Mutational analysis of a minibinder against a Rhynocoris fuscipes cystatin

The target was a cystatin domain-containing protein from Rhynocoris fuscipes.

Target sequence: MAESRPKNLIGAPKAASLDDAEIKEHISKVLSMQNTDAELVRIVSAKKQVVAGTKYIIEFEAKRANSDEVTLYSTSYLIQPWISKDLQILEFKIHS

Starting minibinder sequence: SNEIIRARRDGYEQEFIISPSGRIRVYVRDKNGKVYRVDMYPENGNLIAELYIYDEKTGSRVMVGVVTMTPKQAESLKNFKILVKFMIWFVEQV

Computed backbone of the complex, before any changes:
Amino acid sequence: MAESRPKNLIGAPKAASLDDAEIKEHISKVLSMQNTDAELVRIVSAKKQVVAGTKYIIEFEAKRANSDEVTLYSTSYLIQPWISKDLQILEFKIHS
Amino acid sequence: SNEIIRARRDGYEQEFIISPSGRIRVYVRDKNGKVYRVDMYPENGNLIAELYIYDEKTGSRVMVGVVTMTPKQAESLKNFKILVKFMIWFVEQV
């Protein structure tokens, strides 16, 4: 066995920017794929984890069409770029 | 005795060393000649991949990454072409 695992090791979950344009585009795609007519309000939390690909774990707020109510969502998805740019949605939840 | 398989893609050179136990060691040389080592082995029903920066002169290594893959997540890596592309992607995360 090599050395003990250091901090900030590739493969550990790490925080991602809440203003990341690519993650915002992912959220739009997730909402579309889940047939949810909502507009992103803001990203609440974002994590990236190197696995076999990159796993994204996102909490965000969005408004459904014809509603003033801001609702919290959580989603996680995997992208394996050596295969394709497609999102493999692992979890999608609307918190009431 | 180990099996050795070599591959070249996208300016990367890879040497796979496959032990009889099923453990796989991969030396990956990038476009600039920098060398990485990846050790792959099963553990508790999962596939573990450890990534090291590797010094060819001394044989020393520094762990810079580790991933744990379920069998479902690792299924595509049974395809050798995909495994070669995974190695390039993995070292590029450094």

All structures and binding effects described here were computed rather than measured, so however plausible, they remain predictions.

Step 1. M69F, in strand 6 of the binder, gave a large predicted gain in binding. The starting design could not be placed on the target with confidence, whereas the variant adopted a defined position, with F69 against target A52 and W82. A rigid aromatic ring probably fitted between these nonpolar loop residues better than flexible methionine. This variant became the current lead.

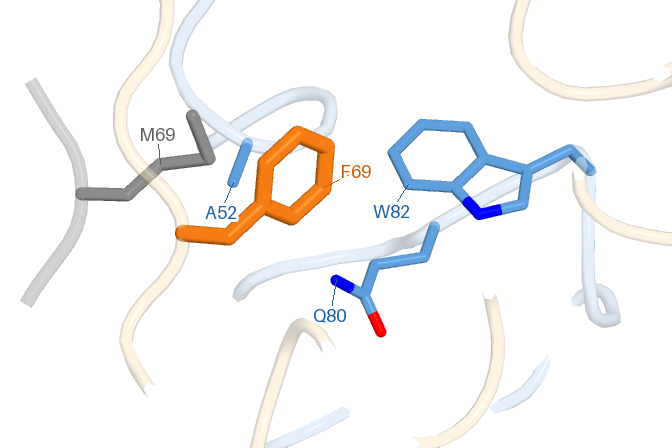
Binder mutation M69F beside target A52, Q80 and W82, with the old side chain in gray, the new one in orange and target residues in blue. Throughout, dashed lines are the polar contacts of just the one model drawn; the text follows the consensus of the predictions, so the two can differ.

Step 2. V64T in strand 6 and Q93H in helix 2 were together predicted to diminish binding sharply. In the current lead, V64 shared a backbone-to-backbone hydrogen bond with target I10, and Q93 rested against target V50. The variant had no reliable placement. Threonine adds a hydroxyl and histidine a stiff polar ring, either of which might suit these hydrophobic neighbours poorly, but their effects were not separated. Both were discarded.

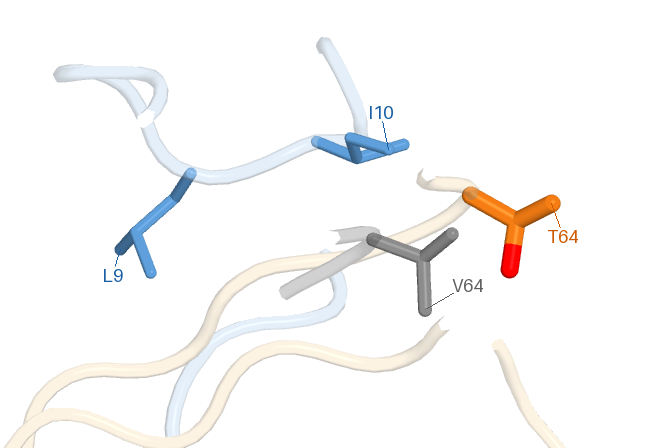
Binder mutation V64T, with target L9 and I10.

Step 3. E92R, in helix 2, left predicted binding essentially unchanged. Neither glutamate nor arginine made a lasting contact with the target, which probably explains why even a charge reversal mattered little. The current lead kept E92.

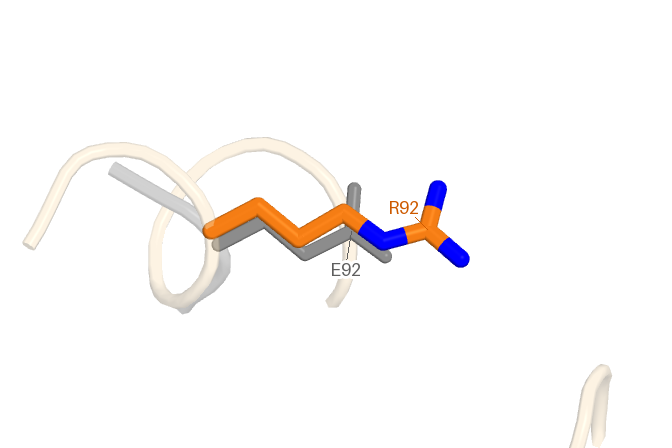
Binder mutation E92R, with no target residue near enough to be drawn.

Step 4. With F86H, in helix 2, predicted binding was reduced. F86 had lain against target W82, and histidine reached both W82 and A52. Binder V66 gained a backbone hydrogen bond with target I10, and binder V67 and F69 met target V50 and V51, respectively. However, binder F69, S76 and Q93 lost their respective contacts with target W82, I83 and V50. The more polar ring seemed to shift the interface into a less favorable arrangement, and F86 was retained.

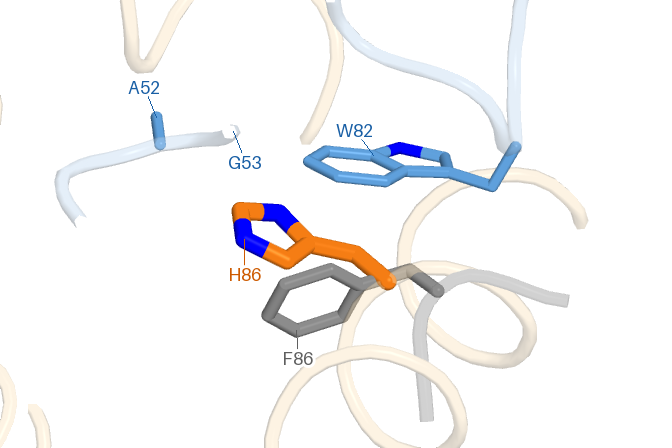
Binder mutation F86H, with target A52, G53 and W82.

Step 5. L51Y, in strand 5, produced a predicted loss. Leucine had only grazed target I10, whereas tyrosine packed against it, and a backbone hydrogen bond appeared between binder Q73 and target Q80. These added contacts did not explain the result, although accommodating a larger, partly polar side chain may have carried a cost. The mutation was dropped.

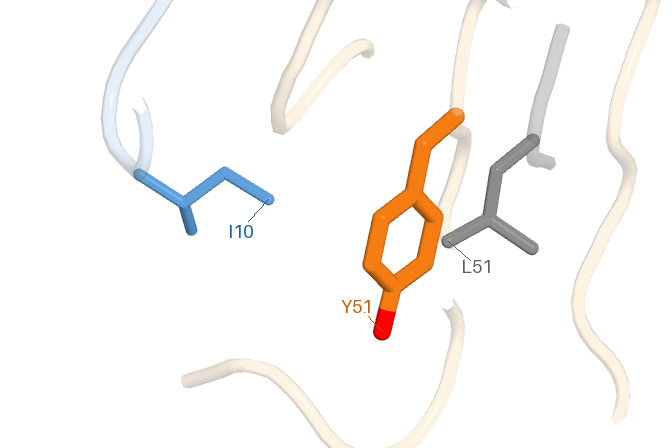
Binder mutation L51Y, next to target I10.

Step 6. The pairing of S76L in helix 1 with F90Y in helix 2 was expected to hurt binding considerably. Binder residue 76 still touched target I83, and residue 90 still touched target I10, so the contacts offered no clear cause. Leucine removed a hydroxyl and added bulk, while tyrosine brought a hydroxyl toward a hydrophobic partner. This step alone could not distinguish the two effects, and neither mutation was kept.

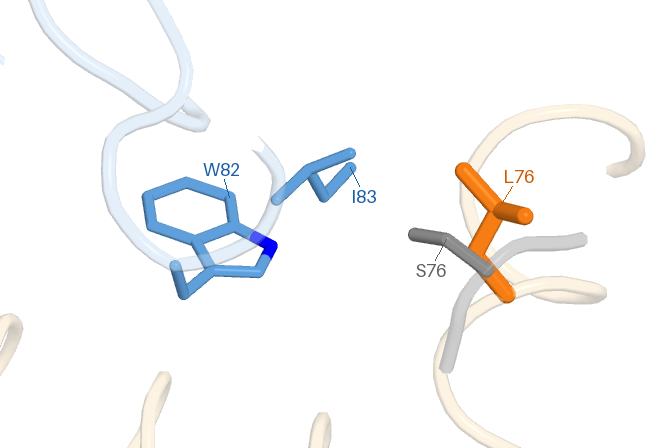
Binder mutation S76L, with target W82 and I83.

Step 7. V64I in strand 6, combined with S76W in helix 1, led to a large predicted loss. I64 preserved the main-chain hydrogen bond with target I10, and W76 contacted target I83 as serine had. Both side chains grew, the second by a great deal, so crowding was possible, but it could not be assigned to either site. The current lead stayed as it was.

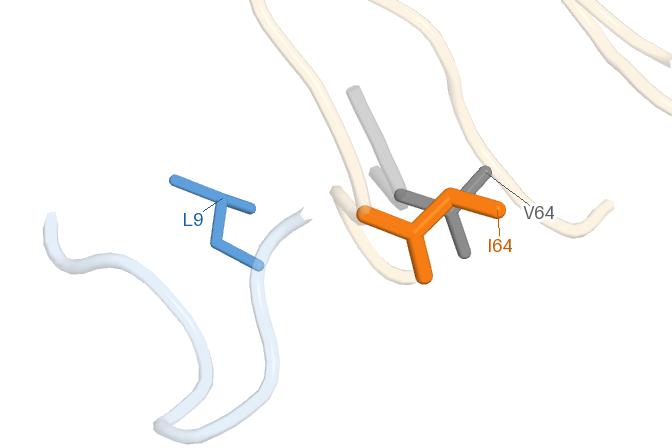
Binder mutation V64I, next to target L9.

Step 8. F69W, in strand 6, was predicted to diminish binding greatly. Phenylalanine had sat against target A52 and W82, but with tryptophan the binder no longer had a dependable docked position. Methionine had also failed to give one, which suggested that the site needed the size and shape of a phenyl ring as well as a nonpolar surface. F69 was retained.

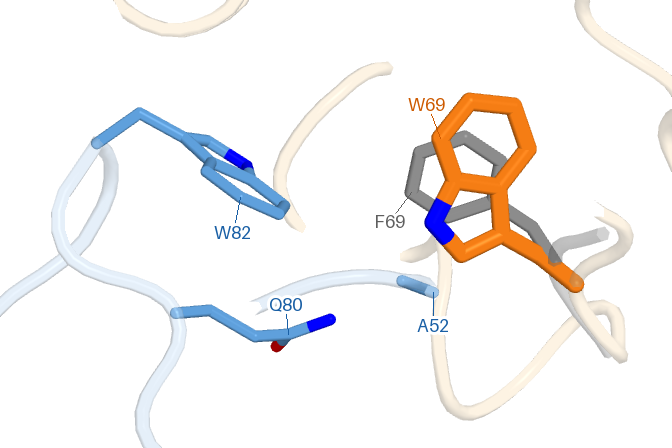
Binder mutation F69W, overlaid on the earlier design's pose, with target A52, Q80 and W82.

Step 9. S76L alone, in helix 1, made no appreciable difference to predicted binding. Leucine lay against target I83, as serine did. Its tolerance here pointed to F90Y, by itself or in combination, as the source of the loss in step 6, perhaps because a hydroxyl was poorly accommodated near target I10. The current lead kept S76.

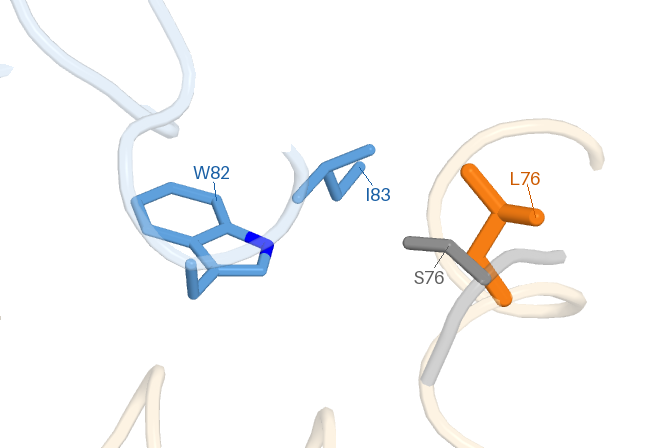
Binder mutation S76L, beside target W82 and I83.

Step 10. V62E in strand 6 and I82F in helix 2 were together predicted to boost binding. Binder residue 62 had no persistent target contact before or after. Binder I82 had only brushed target W82 and I83, whereas phenylalanine packed against both. Helix 1 also engaged further: Q73 gained a backbone hydrogen bond with target Q80, S76 hydrogen-bonded to target W82, and L77 settled against that same tryptophan. Closer engagement of this target loop may have accounted for the gain, though neither mutation could be credited alone. Both joined M69F in the current lead.

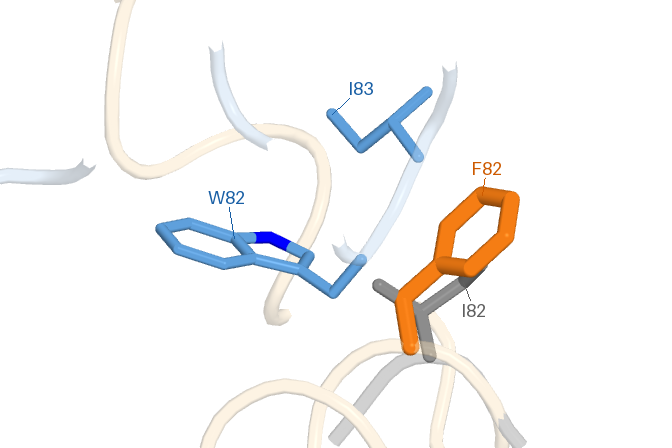
Binder mutation I82F, with target W82 and I83.

Step 11. After F90Q and Q93F, both in helix 2, predicted binding was greatly reduced. F90 had covered target I10 and Q93 had leaned on target V50, but exchanging the two side chains left no trustworthy model of the complex. The composition of the helix was the same, so the location of its aromatic and polar groups evidently mattered, although the share of each mutation was unknown. The pair was rejected.

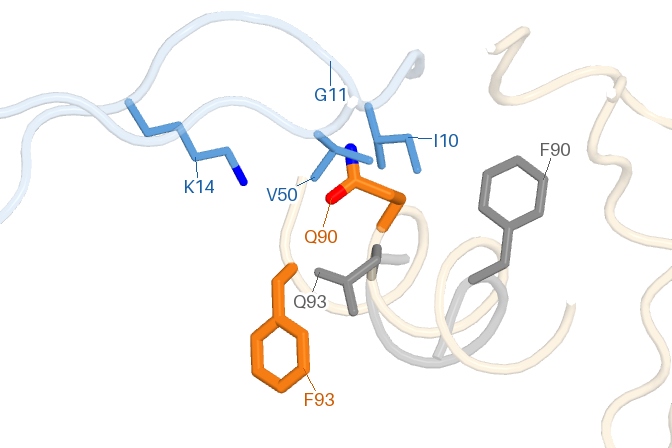
Binder mutations F90Q and Q93F, overlaid on the earlier design's pose, with target I10, G11, K14 and V50.

Step 12. F86Y, in helix 2, was expected to hurt binding badly. Tyrosine stayed against target W82, but binder F69 lost that residue, F90 lost target I10, and Q93 moved from target V50 to I10. As with histidine in step 4, binder V66 gained a backbone hydrogen bond with target I10, and V67 met target V50. Two rings bearing polar groups had thus caused similar rearrangements, suggesting that a wholly nonpolar ring here kept the surrounding contacts aligned. F86 remained.

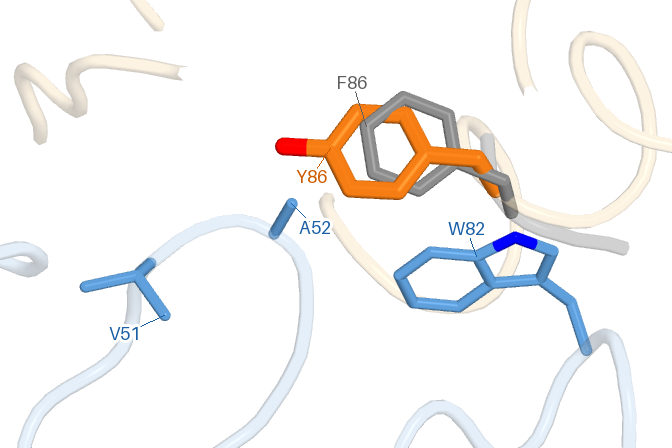
Binder mutation F86Y, with target V51, A52 and W82.

Step 13. L77A in helix 1 and Q93A in helix 2 together caused a large predicted loss. A93 still reached target V50, but A77 lacked the contact that leucine had made with target W82. The hydrogen bonds from binder Q73 to target Q80 and from binder S76 to target W82 also disappeared, while binder M63 picked up target L9. A loosened helix 1 was a reasonable explanation, although Q93A may have contributed. Neither mutation was carried forward.

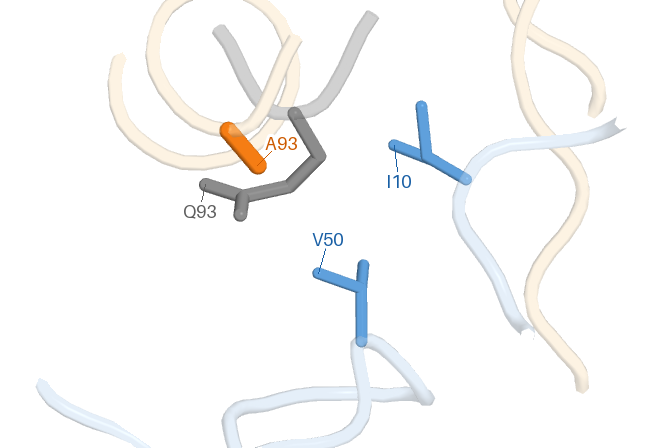
Binder mutation Q93A, with target I10 and V50.

Step 14. T68F, in strand 6, was predicted to diminish binding. Despite its size, phenylalanine made only the same glancing contact with target A52 as threonine, and the backbone hydrogen bond between binder Q73 and target Q80 was lost. Neighbouring side chains in a strand point to opposite faces, so the new ring probably faced away from the surface used by binder F69. T68 was kept.

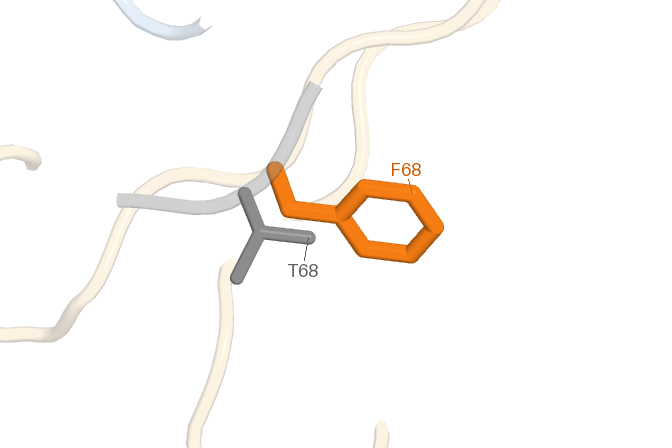
Binder mutation T68F, with no target residue close enough to be shown.

Step 15. With S60E, in strand 6, predicted binding stayed about the same. Serine had no stable target contact, and the longer glutamate merely skimmed target A2, near the amino terminus. The position appeared too peripheral for the added charge to matter, and the mutation was not adopted.

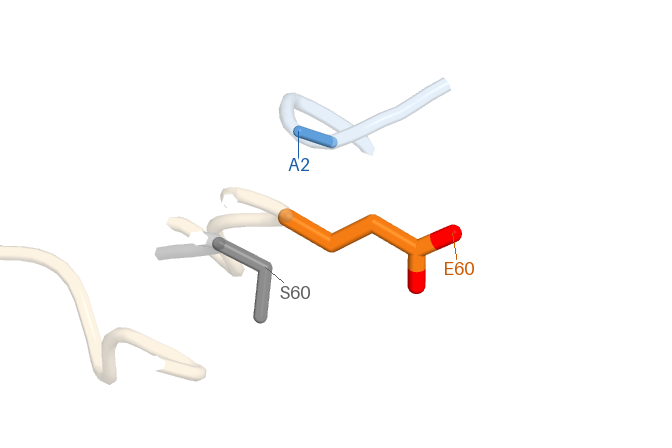
Binder mutation S60E, next to target A2.

Step 16. F82D, in helix 2 of the binder, improved predicted binding. Phenylalanine had packed against target W82 and I83, whereas aspartate hardly reached them. Meanwhile, binder S76 gained a hydrogen bond to target Q80 and replaced its earlier bond to target W82 with one involving the backbone, and binder V67 came against target V50. The shorter side chain may have given the target loop room to settle against helix 1. The aromatic packing introduced in step 10 was evidently dispensable, and this variant became the current lead.

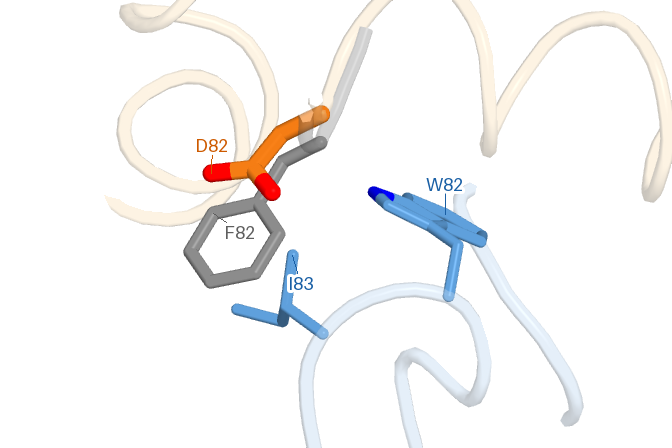
Binder mutation F82D, with target W82 and I83.

Step 17. V94S, at the binder's carboxyl terminus, resulted in a predicted loss. Both side chains made only marginal contact with target I10, but the variant lost the contact between binder V67 and target V50. Valine may have supported the nearby hydrophobic packing indirectly, in a way that small, polar serine could not. V94 was retained.

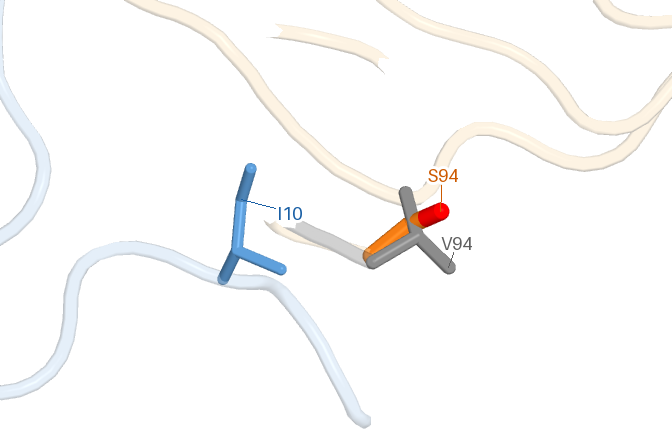
Binder mutation V94S, next to target I10.

Step 18. E62D, in strand 6, was predicted to be roughly neutral for binding. Neither acidic residue held a consistent contact with the target, so shortening the side chain while preserving its charge probably altered little at the interface. The current lead kept E62.

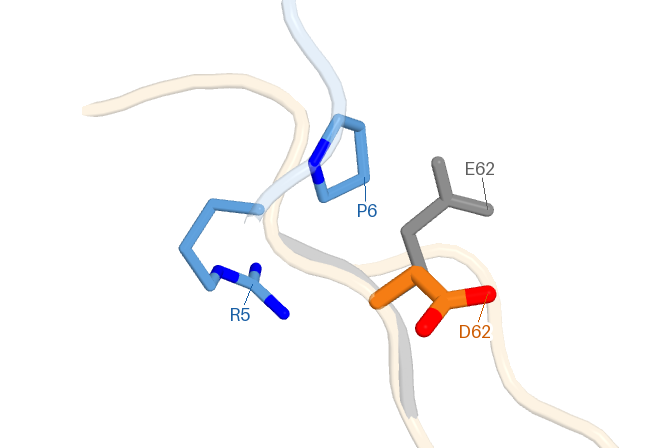
Binder mutation E62D, with target R5 and P6.

Step 19. S76Y in helix 1, together with V94L at the carboxyl terminus, severely reduced predicted binding. S76 had hydrogen-bonded with target Q80 and W82 while fitting against W82 and I83, and V94 had lightly touched target I10. The variant could not be docked with confidence. Tyrosine may have been too large for the serine's site, consistent with the tryptophan-containing variant in step 7, but a second mutation was present in both cases. The pair was discarded.

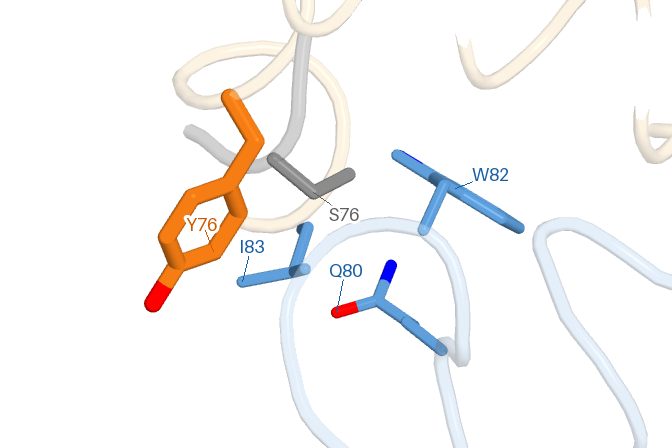
Binder mutation S76Y, with target Q80, W82 and I83.

The best design overall was the one from step 16, which differed from the start by M69F, V62E and I82D, the last reached by way of phenylalanine. Its predicted binding was far better than that of the starting design, and its interface was modelled with confidence.

Final sequence: SNEIIRARRDGYEQEFIISPSGRIRVYVRDKNGKVYRVDMYPENGNLIAELYIYDEKTGSREMVGVVTFTPKQAESLKNFKDLVKFMIWFVEQV

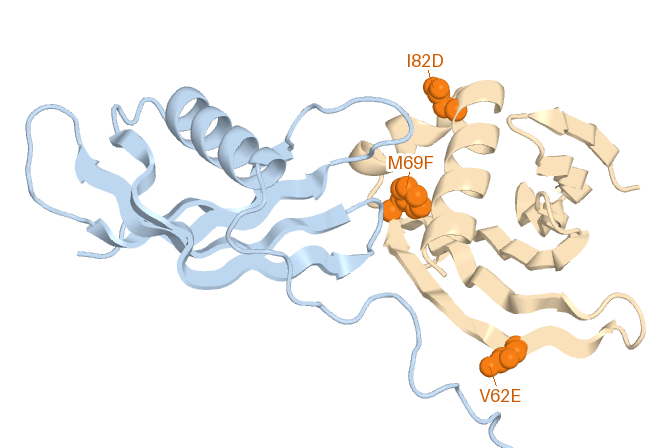
The whole final complex, with the target in pale blue, the binder in pale orange and the side chains that differ from the start as orange spheres.

The predictions favored a binder that surrounded target W82 with closely fitted, largely nonpolar surfaces, supplied here by F69, S76, L77, K85, F86 and W89. Phenylalanine was the preferred residue at binder position 69, where it bridged target A52 and W82 and outperformed both methionine and tryptophan. It was also preferred at position 86, over histidine and tyrosine. Binder W89, which was never varied, additionally spanned target V50, G53 and P81.

Helix 1 supplied the hydrogen bonds to this region. Binder Q73 bonded with target Q80 while lying against target A52 and L78, and S76 bonded with target Q80 and W82. A small hydrogen-bonding residue suited position 76, although leucine was tolerated in an earlier lead. Elsewhere, target I10 was held by the backbone of binder V64 and the nonpolar ring of F90, and target V50 by binder V67 and Q93. The predictions favored keeping V64, L77, F90 and Q93, though these were only ever changed in double mutants.

The modelled results argued against polar groups on the rings at binder position 86 and probably 90, larger aromatics at 51, 68 and 69 and possibly 76, and serine in place of V94. The substitutions S60E, E62D and E92R, away from the core, made little difference. At binder position 82, small, charged aspartate was favored over phenylalanine despite touching the target less. Overall, the predictions favored a precise fit around target W82 and I10 over added bulk or contact alone.